# Tuning an antibody Fv against a DUF2147 protein

The target is a DUF2147 domain-containing protein from Hyphomicrobiales.

Target sequence: MATPRLAIASISLAFLAVASPARADSIDGKWCSEDGRRIVIDGAMGLWGQAGLRLTGEYLRYTYLFAMPAGEPEAGQRVEMRFRRADQRIAVKIGDGEPKLWQKCPPEVS

Starting Fv, numbered sequentially along each chain: VH: EVQLQQSGPVLVKPGASVKISCKASGYIFAFYATHWVRQSNGKSLEWIGRIEPIDDGISYKHNFKDKASLTVDKSSSTAYMELHSLTSEDSAVYYCAREGLDYWGQGTTLTVSS VL: QAVVTQESALTTSPGETVTLTCRSSTGAGLGGYSVNWVQEKPDHLFTGLIAGDFTRVPGVPARFSGSLIGDKAALTITGAQTEDEAIYFCALDNGPHVVFGGGTKLTVL

Co-folded model of the target and the binder:
């Protein structure tokens, strides 16, 4: 069970602090492609690449949507991601490209 | 604008096989499993199985493993279910639904009659 | 394989709040499951209502909400309307497999 400690608090009429449900069942996490690309997703906040470029995506528990950052061949193109509950990987579509699977990043090695 | 369009009603004799189609539009087909479900006599729903278009991953409910065969054609965004060795007990309305069970096809009525 | 239990029938009136429940026969609660709620209206019209993350499917009226209450999942209709008369199914999804409840027939008089 890893992580959404998502507390989405809205300060409107009923200030219910929602205890975050099981974080292992969401798109939050560190995701790596076979060709060396990487994203960290924590709610709407994303960190792209090895340098951790901050971005803000359209986040739902299972989906993440953002524009490809500058410096990439696909800069400005729509990136769509969806978490797969069956095998704990994410499906990723960049622009009009073929969807591909990314997996949890390997643990850091020494 | 998410739509799942199923093939039309089917009338067959016992022992036949049939193939039901479910054409998806309005979403990235590869991102979502397609579920297959049946409803007999307007009663409870029975989950049959699911198929993942991105890698052809398949799960079946145990009692449907020899009854149903699930496939996809990613180029046409279409899921298929083939039903084998049909009996009158297989007469039902069959549905496809997108993963999350949020959008459903219109149903395909299968009648198995001698 | 768990059996999923729902009330067989409930009756409410327009404007009332009604809660439908969904539980697993194992009694161990709903850990490890995503719970989906689906509405069946006449002529076999199935539509999703509540996704497994408790969000409403686009187009579903705000009067529908999903939650967990103890060891049960709950679908609450706040201010029921006559058009809410339907059969409501819950589905427990553990990733590879789905199990449907028997459905609750809601009558709005």
């Amino acid at each position: 069970m890893a992580t959404p400690r998502l507390a989405i608090a809205s300060i409107s009429l009923a200030f219910l602090a929602v205890a975050s449900p099981a974080r292992a069942d969401s798109i939050d996490g560190k995701w790596c492609s076979e060709d060396g690309r990487r994203i960290v997703i924590d709610g709407a906040m994303g960190l792209w690449g090895q340098a951790g470029l901050r971005l803000t995506g359209e986040y739902l528990r299972y989906t993440y949507l953002f524009a490809m950052p500058a410096g990439e061949p696909e800069a400005g193109q729509r990136v769509e991601m969806r978490f797969r509950r069956a095998d704990q990987r994410i499906a990723v579509k960049i622009g009009d490209g073929e969807p591909k699977l990314w997996q949890k990043c390997p643990p850091e090695v020494s | 604008e998410v739509q799942l369009q199923q093939s039309g009603p089917v009338l067959v004799k016992p022992g036949a096989s049939v193939k039901i189609s479910c054409k998806a539009s309005g979403y990235i087909f590869a991102f979502y499993a397609t579920h297959w479900v049946r409803q007999s006599n307007g009663k409870s729903l029975e989950w049959i199985g699911r198929i993942e278009p991105i890698d052809d991953g398949i799960s079946y409910k145990h009692n449907f493993k020899d009854k149903a065969s699930l496939t996809v054609d990613k180029s046409s965004s279409t899921a298929y279910m083939e039903l084998h060795s049909l009996t009158s007990e297989d007469s039902a309305v069959y549905y496809c639904a997108r993963e999350g069970l949020d959008y459903w096809g219109q149903g395909t009525t299968l009648t198995v009659s001698s | 394989q768990a059996v999923v239990t729902q009330e067989s029938a409930l009756t409410t009136s327009p404007g009332e709040t009604v809660t439908l429940t969904c539980r697993s026969s194992t009694g161990a609660g709903l850990g490890g499951y995503s719970v989906n709620w689906v509405q069946e209206k006449p002529d076999h019209l199935f539509t999703g209502l509540i996704a497994g993350d408790f969000t409403r499917v686009p187009g579903v009226p705000a009067r529908f909400s999903g939650s967990l209450i103890g060891d049960k999942a709950a679908l609450t209709i706040t201010g029921a309307q006559t058009e809410d008369e339907a059969i409501y199914f819950c589905a427990l999804d553990n990733g590879p497999h789905v199990v449907f409840g028997g459905g609750t027939k809601l009558t709005v008089l």

All structures and outcomes here reflect how a structure prediction model sees the interface, and none comes from an experiment.

## Round 1

Light-chain G32→N/S34→A leaves predicted affinity about where it was. In CDR-L1, G32 only grazes target R85, while N32 forms a backbone hydrogen bond to it. A34 rests against the same arginine, as the serine did. The extra bond brings no clear benefit, and the starting design remains the parent sequence.

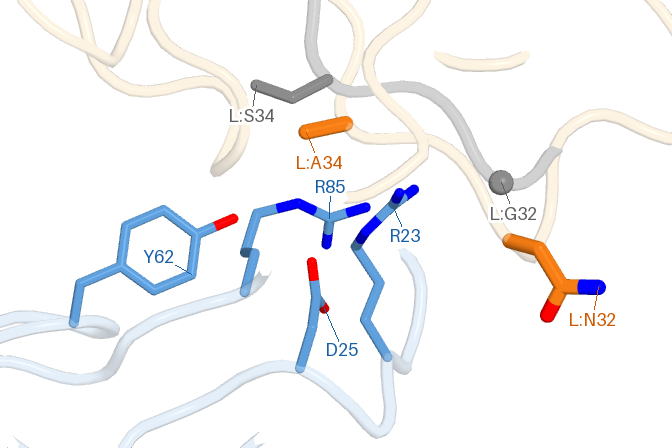
Light-chain G32→N/S34→A near target R23, Y62 and R85, with old side chains in gray, new ones in orange and target residues in blue. Throughout, dashed lines are the polar contacts of just the one model drawn; the text counts only contacts that most of the models share.

## Round 2

Heavy-chain I28→V/Y32→F, both in CDR-H1, scores below the parent sequence and is dropped. I28 spans target E80 and K93, but the shorter valine reaches only K93. F32 keeps the tyrosine's contact with target R82 while giving up its hydroxyl. Either subtraction could be responsible.

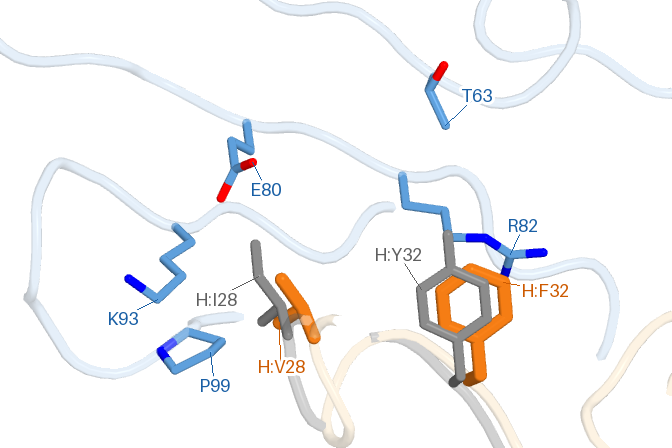
Heavy-chain I28→V/Y32→F with target E80, R82 and K93.

## Round 3

With heavy-chain F31→Y and light-chain D53→E, predicted affinity is far lower. F31 normally lies across target E80, M81, R82, A91, V92, K93 and P99, and D53, in CDR-L2, touches target R61. The mutant cannot be placed reliably, so there are no new contacts to compare. A hydroxyl may fit poorly in the snug site around F31, but the longer acid could also be at fault. Neither is kept.

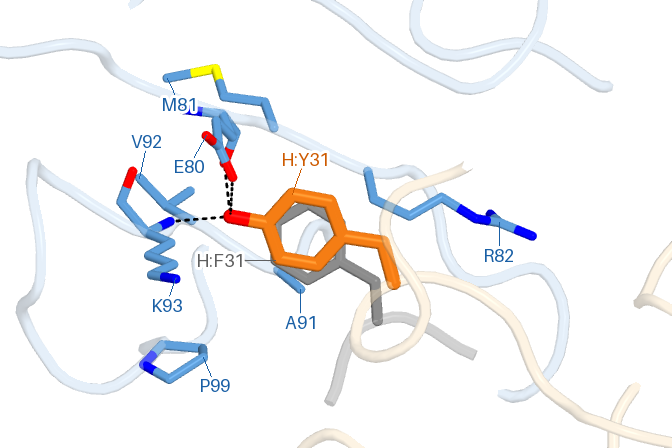
Heavy-chain F31→Y and the target patch including E80, R82, A91, V92 and K93.

## Round 4

Heavy-chain Y32→H on its own lowers predicted affinity. Histidine still lies against target R82, and heavy-chain E52 picks up packing against target R84, so the contacts offer no obvious explanation. The larger tyrosine ring may simply cover the arginine better. Y32 stays.

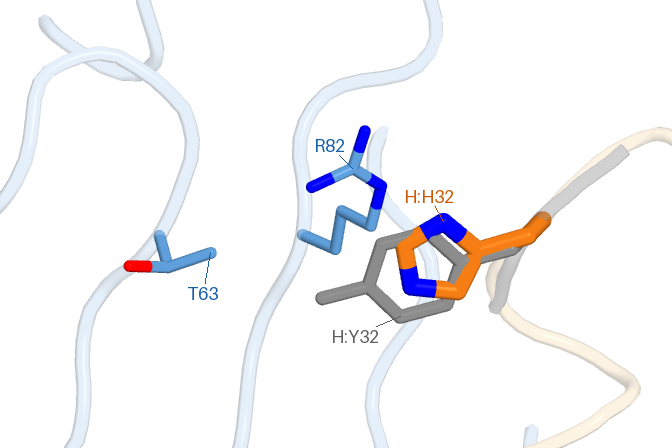
Heavy-chain Y32→H beside target T63 and R82.

## Round 5

Heavy-chain F31→L with light-chain T55→D scores above the parent sequence and replaces it. Leucine keeps target E80, A91, V92 and K93, but gives up M81, P99 and R82, including a backbone hydrogen bond to the last. In CDR-L2, where threonine had no stable contact, D55 sits against target L60 and hydrogen-bonds to the backbone of R61.

Hydrogen bonds also appear from heavy-chain Y32 to target E80 and from light-chain S34 to target Y62, while light-chain D53 stops packing against R61. The gain could come from the new light-chain foothold, a better fit for leucine, or both.

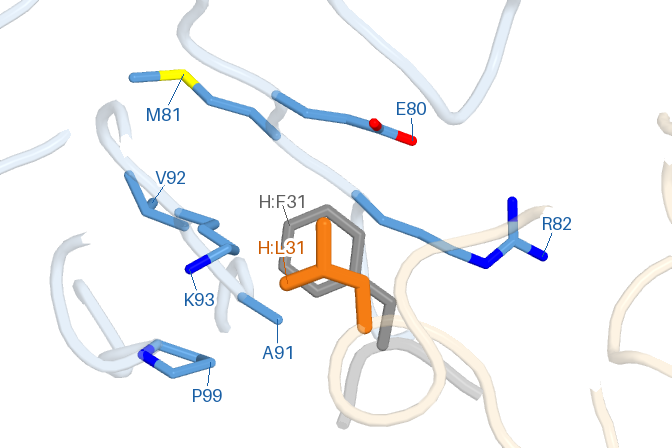
Heavy-chain F31→L among target E80, R82, A91, V92 and K93.

## Round 6

Predicted affinity is higher with heavy-chain E52→Y, in CDR-H2. The glutamate lies against target R84, having formed a salt bridge with it in the starting design. Tyrosine keeps the packing and extends to target A86. A broad ring probably suits the arginine's flat guanidinium group and the adjoining loop. Although heavy-chain Y32 loses its bond to target E80, this becomes the parent sequence.

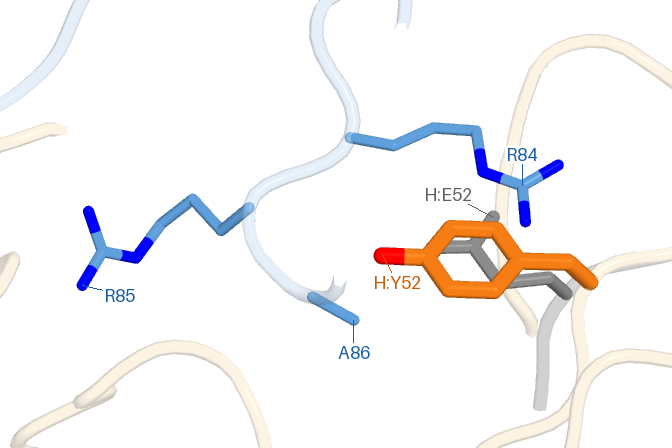
Heavy-chain E52→Y next to target R84, R85 and A86.

## Round 7

Heavy-chain R50→E scores level with the parent sequence and is not carried forward. Either side chain merely brushes target A86, which may be why reversing this CDR-H2 charge matters so little. Nearby, heavy-chain I54 trades target A91 for K100, and heavy-chain Y52 slips off A86.

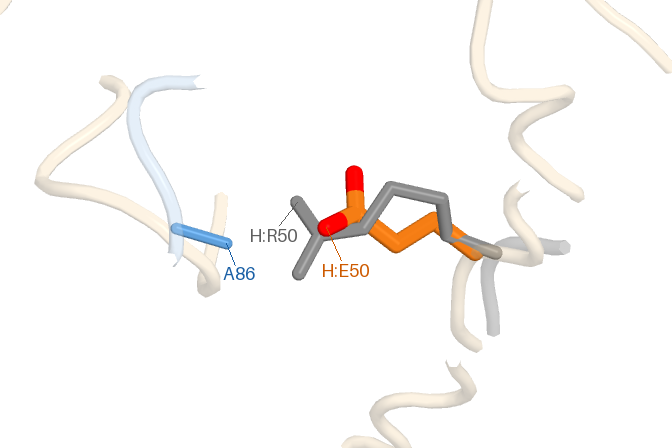
Heavy-chain R50→E near target A86.

## Round 8

Heavy-chain A30→L/I54→Y scores far below the parent sequence. L30 touches target P99 just as alanine did. Y54 retains the isoleucine's contacts with target A91, P99 and L101 and adds a hydrogen bond to R84. Salt bridges even form from heavy-chain K74 to target E98 and from light-chain D55 to target R61.

However, heavy-chain L31 moves off target V92 and K93 and onto R82. The added bulk may push CDR-H1 out of its seat, at a cost the new bonds cannot repay. The pair is discarded.

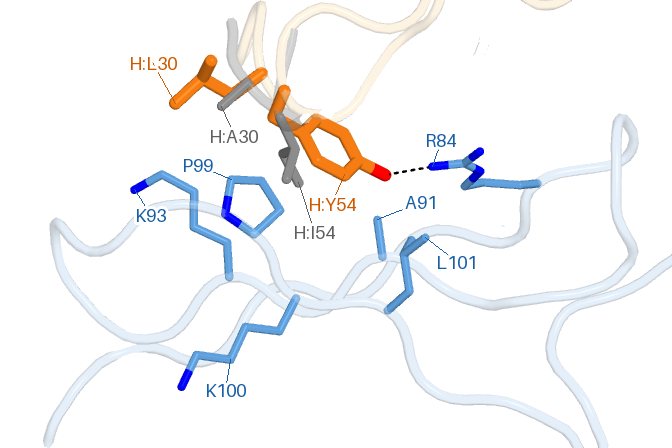
Heavy-chain A30→L/I54→Y with target R84, A91, P99 and L101.

## Round 9

Changing heavy-chain D55→N gives lower predicted affinity. This CDR-H2 aspartate forms salt bridges with target R84 and R89, though it also sits near the like charge of target D87. Asparagine keeps the packing against target L101 but loses both bridges, and the drop suggests that the attraction outweighs the repulsion. A new backbone bond from heavy-chain I54 to R84 does not compensate, so the aspartate stays.

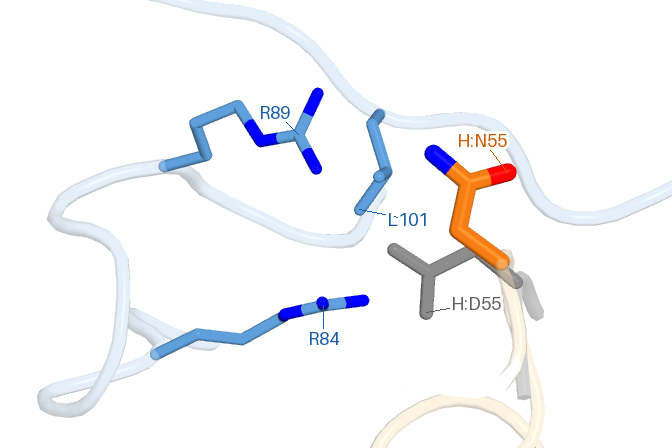
Heavy-chain D55→N facing target R84, R89 and L101.

## Round 10

Light-chain G52→W, in CDR-L2, comes in below the parent sequence. Tryptophan preserves the glycine's backbone hydrogen bond to target R61 and adds packing against Y62. Meanwhile, light-chain S34 loses its packing on Y62, and light-chain D93 in CDR-L3 loses its salt bridge with target R85. The large ring seems to gain its contact at its neighbors' expense, and glycine is retained.

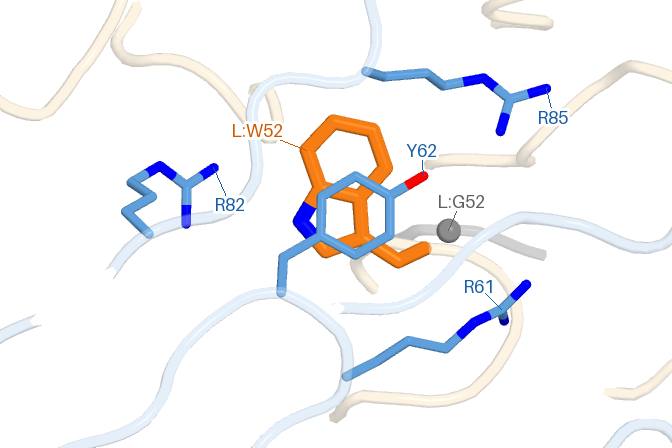
Light-chain G52→W amid target R61, Y62, R82 and R85.

## Round 11

When heavy-chain Y52→E is paired with light-chain D55→S, predicted affinity is much lower. Glutamate touches target R84 but no longer A86, and serine loses the aspartate's hold on target L60 and R61. Light-chain D53 also swaps a salt bridge with R61 for simple packing. Reversing round 6 probably explains part of the fall, and the lost light-chain foothold may add to it. Both mutations are set aside.

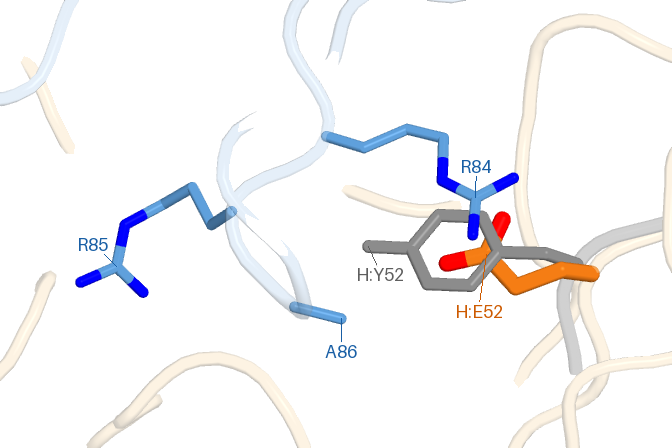
Heavy-chain Y52→E alongside target R84, R85 and A86.

## Round 12

Heavy-chain A30→F/Y52→L lands far below the parent sequence, which stands. The contact partners are unchanged: target P99 for position 30, and target R84 and A86 for position 52. But heavy-chain L31 again leaves target V92 and K93 for R82. This echo of round 8 suggests that bulk at position 30 displaces its neighbor, although losing the aromatic ring at 52 may matter too.

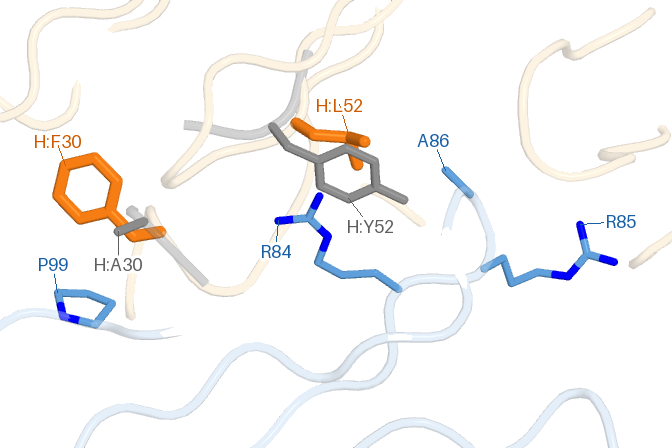
Heavy-chain A30→F/Y52→L with target R84, A86 and P99.

## Round 13

The single mutation heavy-chain Y52→Q sharply lowers predicted affinity and is not kept. Glutamine holds on to target R84 but misses A86. Farther away, light-chain S34 stops packing against target Y62, and light-chain D55 loses its bond to the target R61 backbone. Since the A86 contact also vanishes in round 7 without penalty, the ring itself is probably what counts, perhaps by steadying the whole Fv.

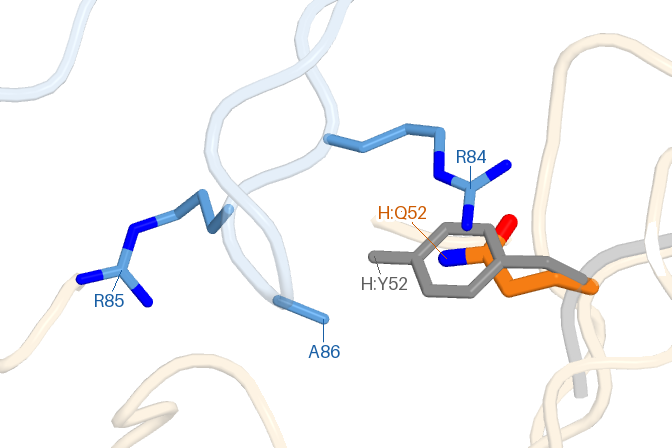
Heavy-chain Y52→Q beside target R84, R85 and A86.

## Round 14

Heavy-chain I28→S with light-chain R56→E makes little difference to predicted affinity. Serine replaces the isoleucine's packing on target E80 and K93 with a hydrogen bond to E80, possibly an even trade. Position 56, in CDR-L2, has no lasting target contact with either charge, though neighboring light-chain D55 lets go of target L60. The parent sequence is unchanged.

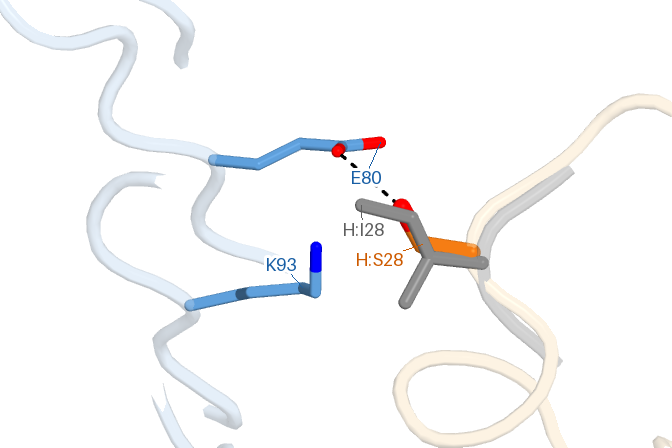
Heavy-chain I28→S by target E80 and K93.

## Round 15

Light-chain G31→E scores about the same as the parent sequence. The glycine makes no consistent contact, and glutamate only skims target A22. This part of CDR-L1 appears too peripheral for the added charge to help, and the mutation is left behind.

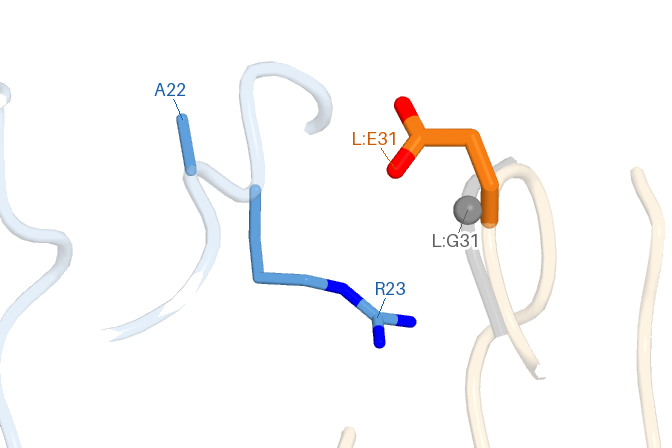
Light-chain G31→E near target A22 and R23.

## Round 16

Predicted affinity holds roughly steady with light-chain Y33→W/G95→S. In CDR-L1, the tyrosine's backbone hydrogen bond to target R23 gives way to glancing tryptophan contacts with target R61 and R85. In CDR-L3, serine turns the glycine's faint contacts into packing on R85 and a hydrogen bond to the target A86 backbone, while heavy-chain Y52 loses A86. Gains and losses may cancel, and neither mutation is adopted.

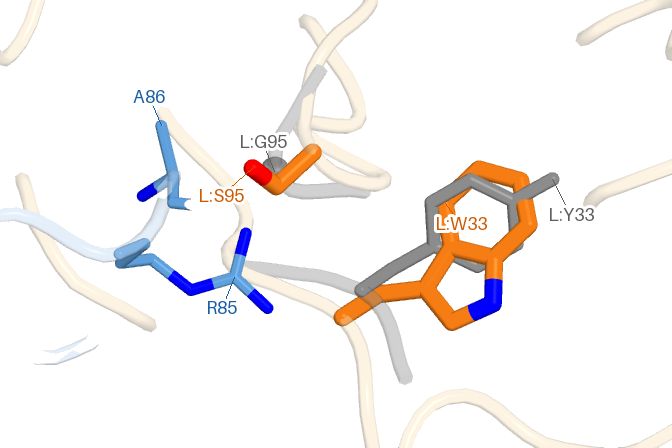
Light-chain Y33→W/G95→S with target R85 and A86, the old binder overlaid on the new pose.

## Round 17

Heavy-chain I54→L/E99→D raises predicted affinity, and both mutations are carried forward. Leucine keeps target A91, P99 and L101 and also reaches K100. In CDR-H3, the shorter aspartate preserves the salt bridge with target R82 and exchanges packing for a backbone hydrogen bond to it.

Heavy-chain Y32 regains its bond to target E80, and heavy-chain Y52 gains one to the target A86 backbone. These modest changes of shape seem to let the loops settle more closely, though their separate contributions are unknown.

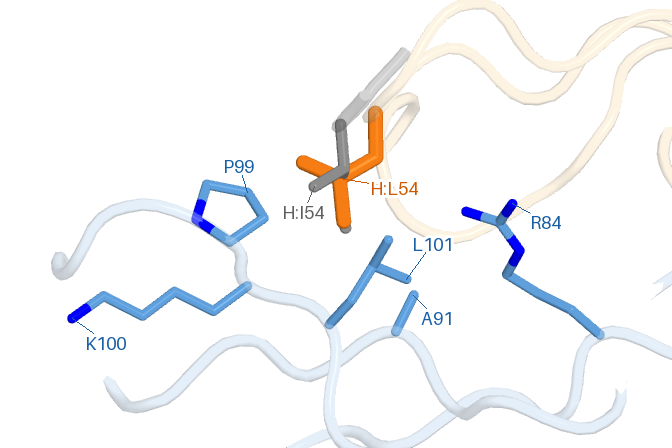
Heavy-chain I54→L against target A91, P99, K100 and L101.

## What this target wants

The best design comes from round 17 and carries heavy-chain F31→L/E52→Y/I54→L/E99→D and light-chain T55→D. Its predicted affinity is far higher than the starting design's, and its interface is modelled with confidence.

Final sequence: VH: EVQLQQSGPVLVKPGASVKISCKASGYIFALYATHWVRQSNGKSLEWIGRIYPLDDGISYKHNFKDKASLTVDKSSSTAYMELHSLTSEDSAVYYCARDGLDYWGQGTTLTVSS VL: QAVVTQESALTTSPGETVTLTCRSSTGAGLGGYSVNWVQEKPDHLFTGLIAGDFDRVPGVPARFSGSLIGDKAALTITGAQTEDEAIYFCALDNGPHVVFGGGTKLTVL

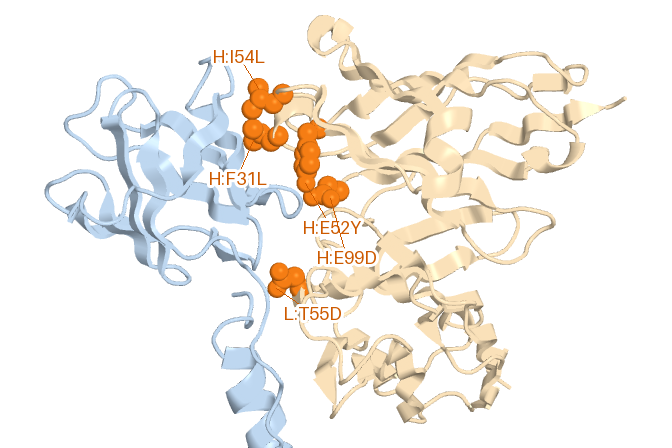
The final complex, with the target in pale blue, the binder in pale orange and side chains that differ from the start as orange spheres.

The predictions favor acids placed directly against the target's arginines. Heavy-chain D55 pairs with R84 and R89, heavy-chain D99 with R82, light-chain D53 with R23 and R61, and light-chain D93 with R85. Light-chain D55 adds a bond to the R61 backbone. Acids at the fringe bring no clear gain.

They also favor tyrosine at heavy-chain 52, over target R84 and A86, and at heavy-chain 32, against target R82. Medium-sized aliphatic side chains suit the target's strand surface, with heavy-chain L31 on A91, V92 and K93 and heavy-chain L54 on A91, P99 and L101, although each leucine arrived with a second mutation.

The changes to avoid are replacing either tyrosine, neutralizing heavy-chain D55 and putting a large ring at light-chain G52. Heavy-chain A30 is probably best left small. Extra contacts are a poor bargain in these predictions when they dislodge the ones already holding the interface together.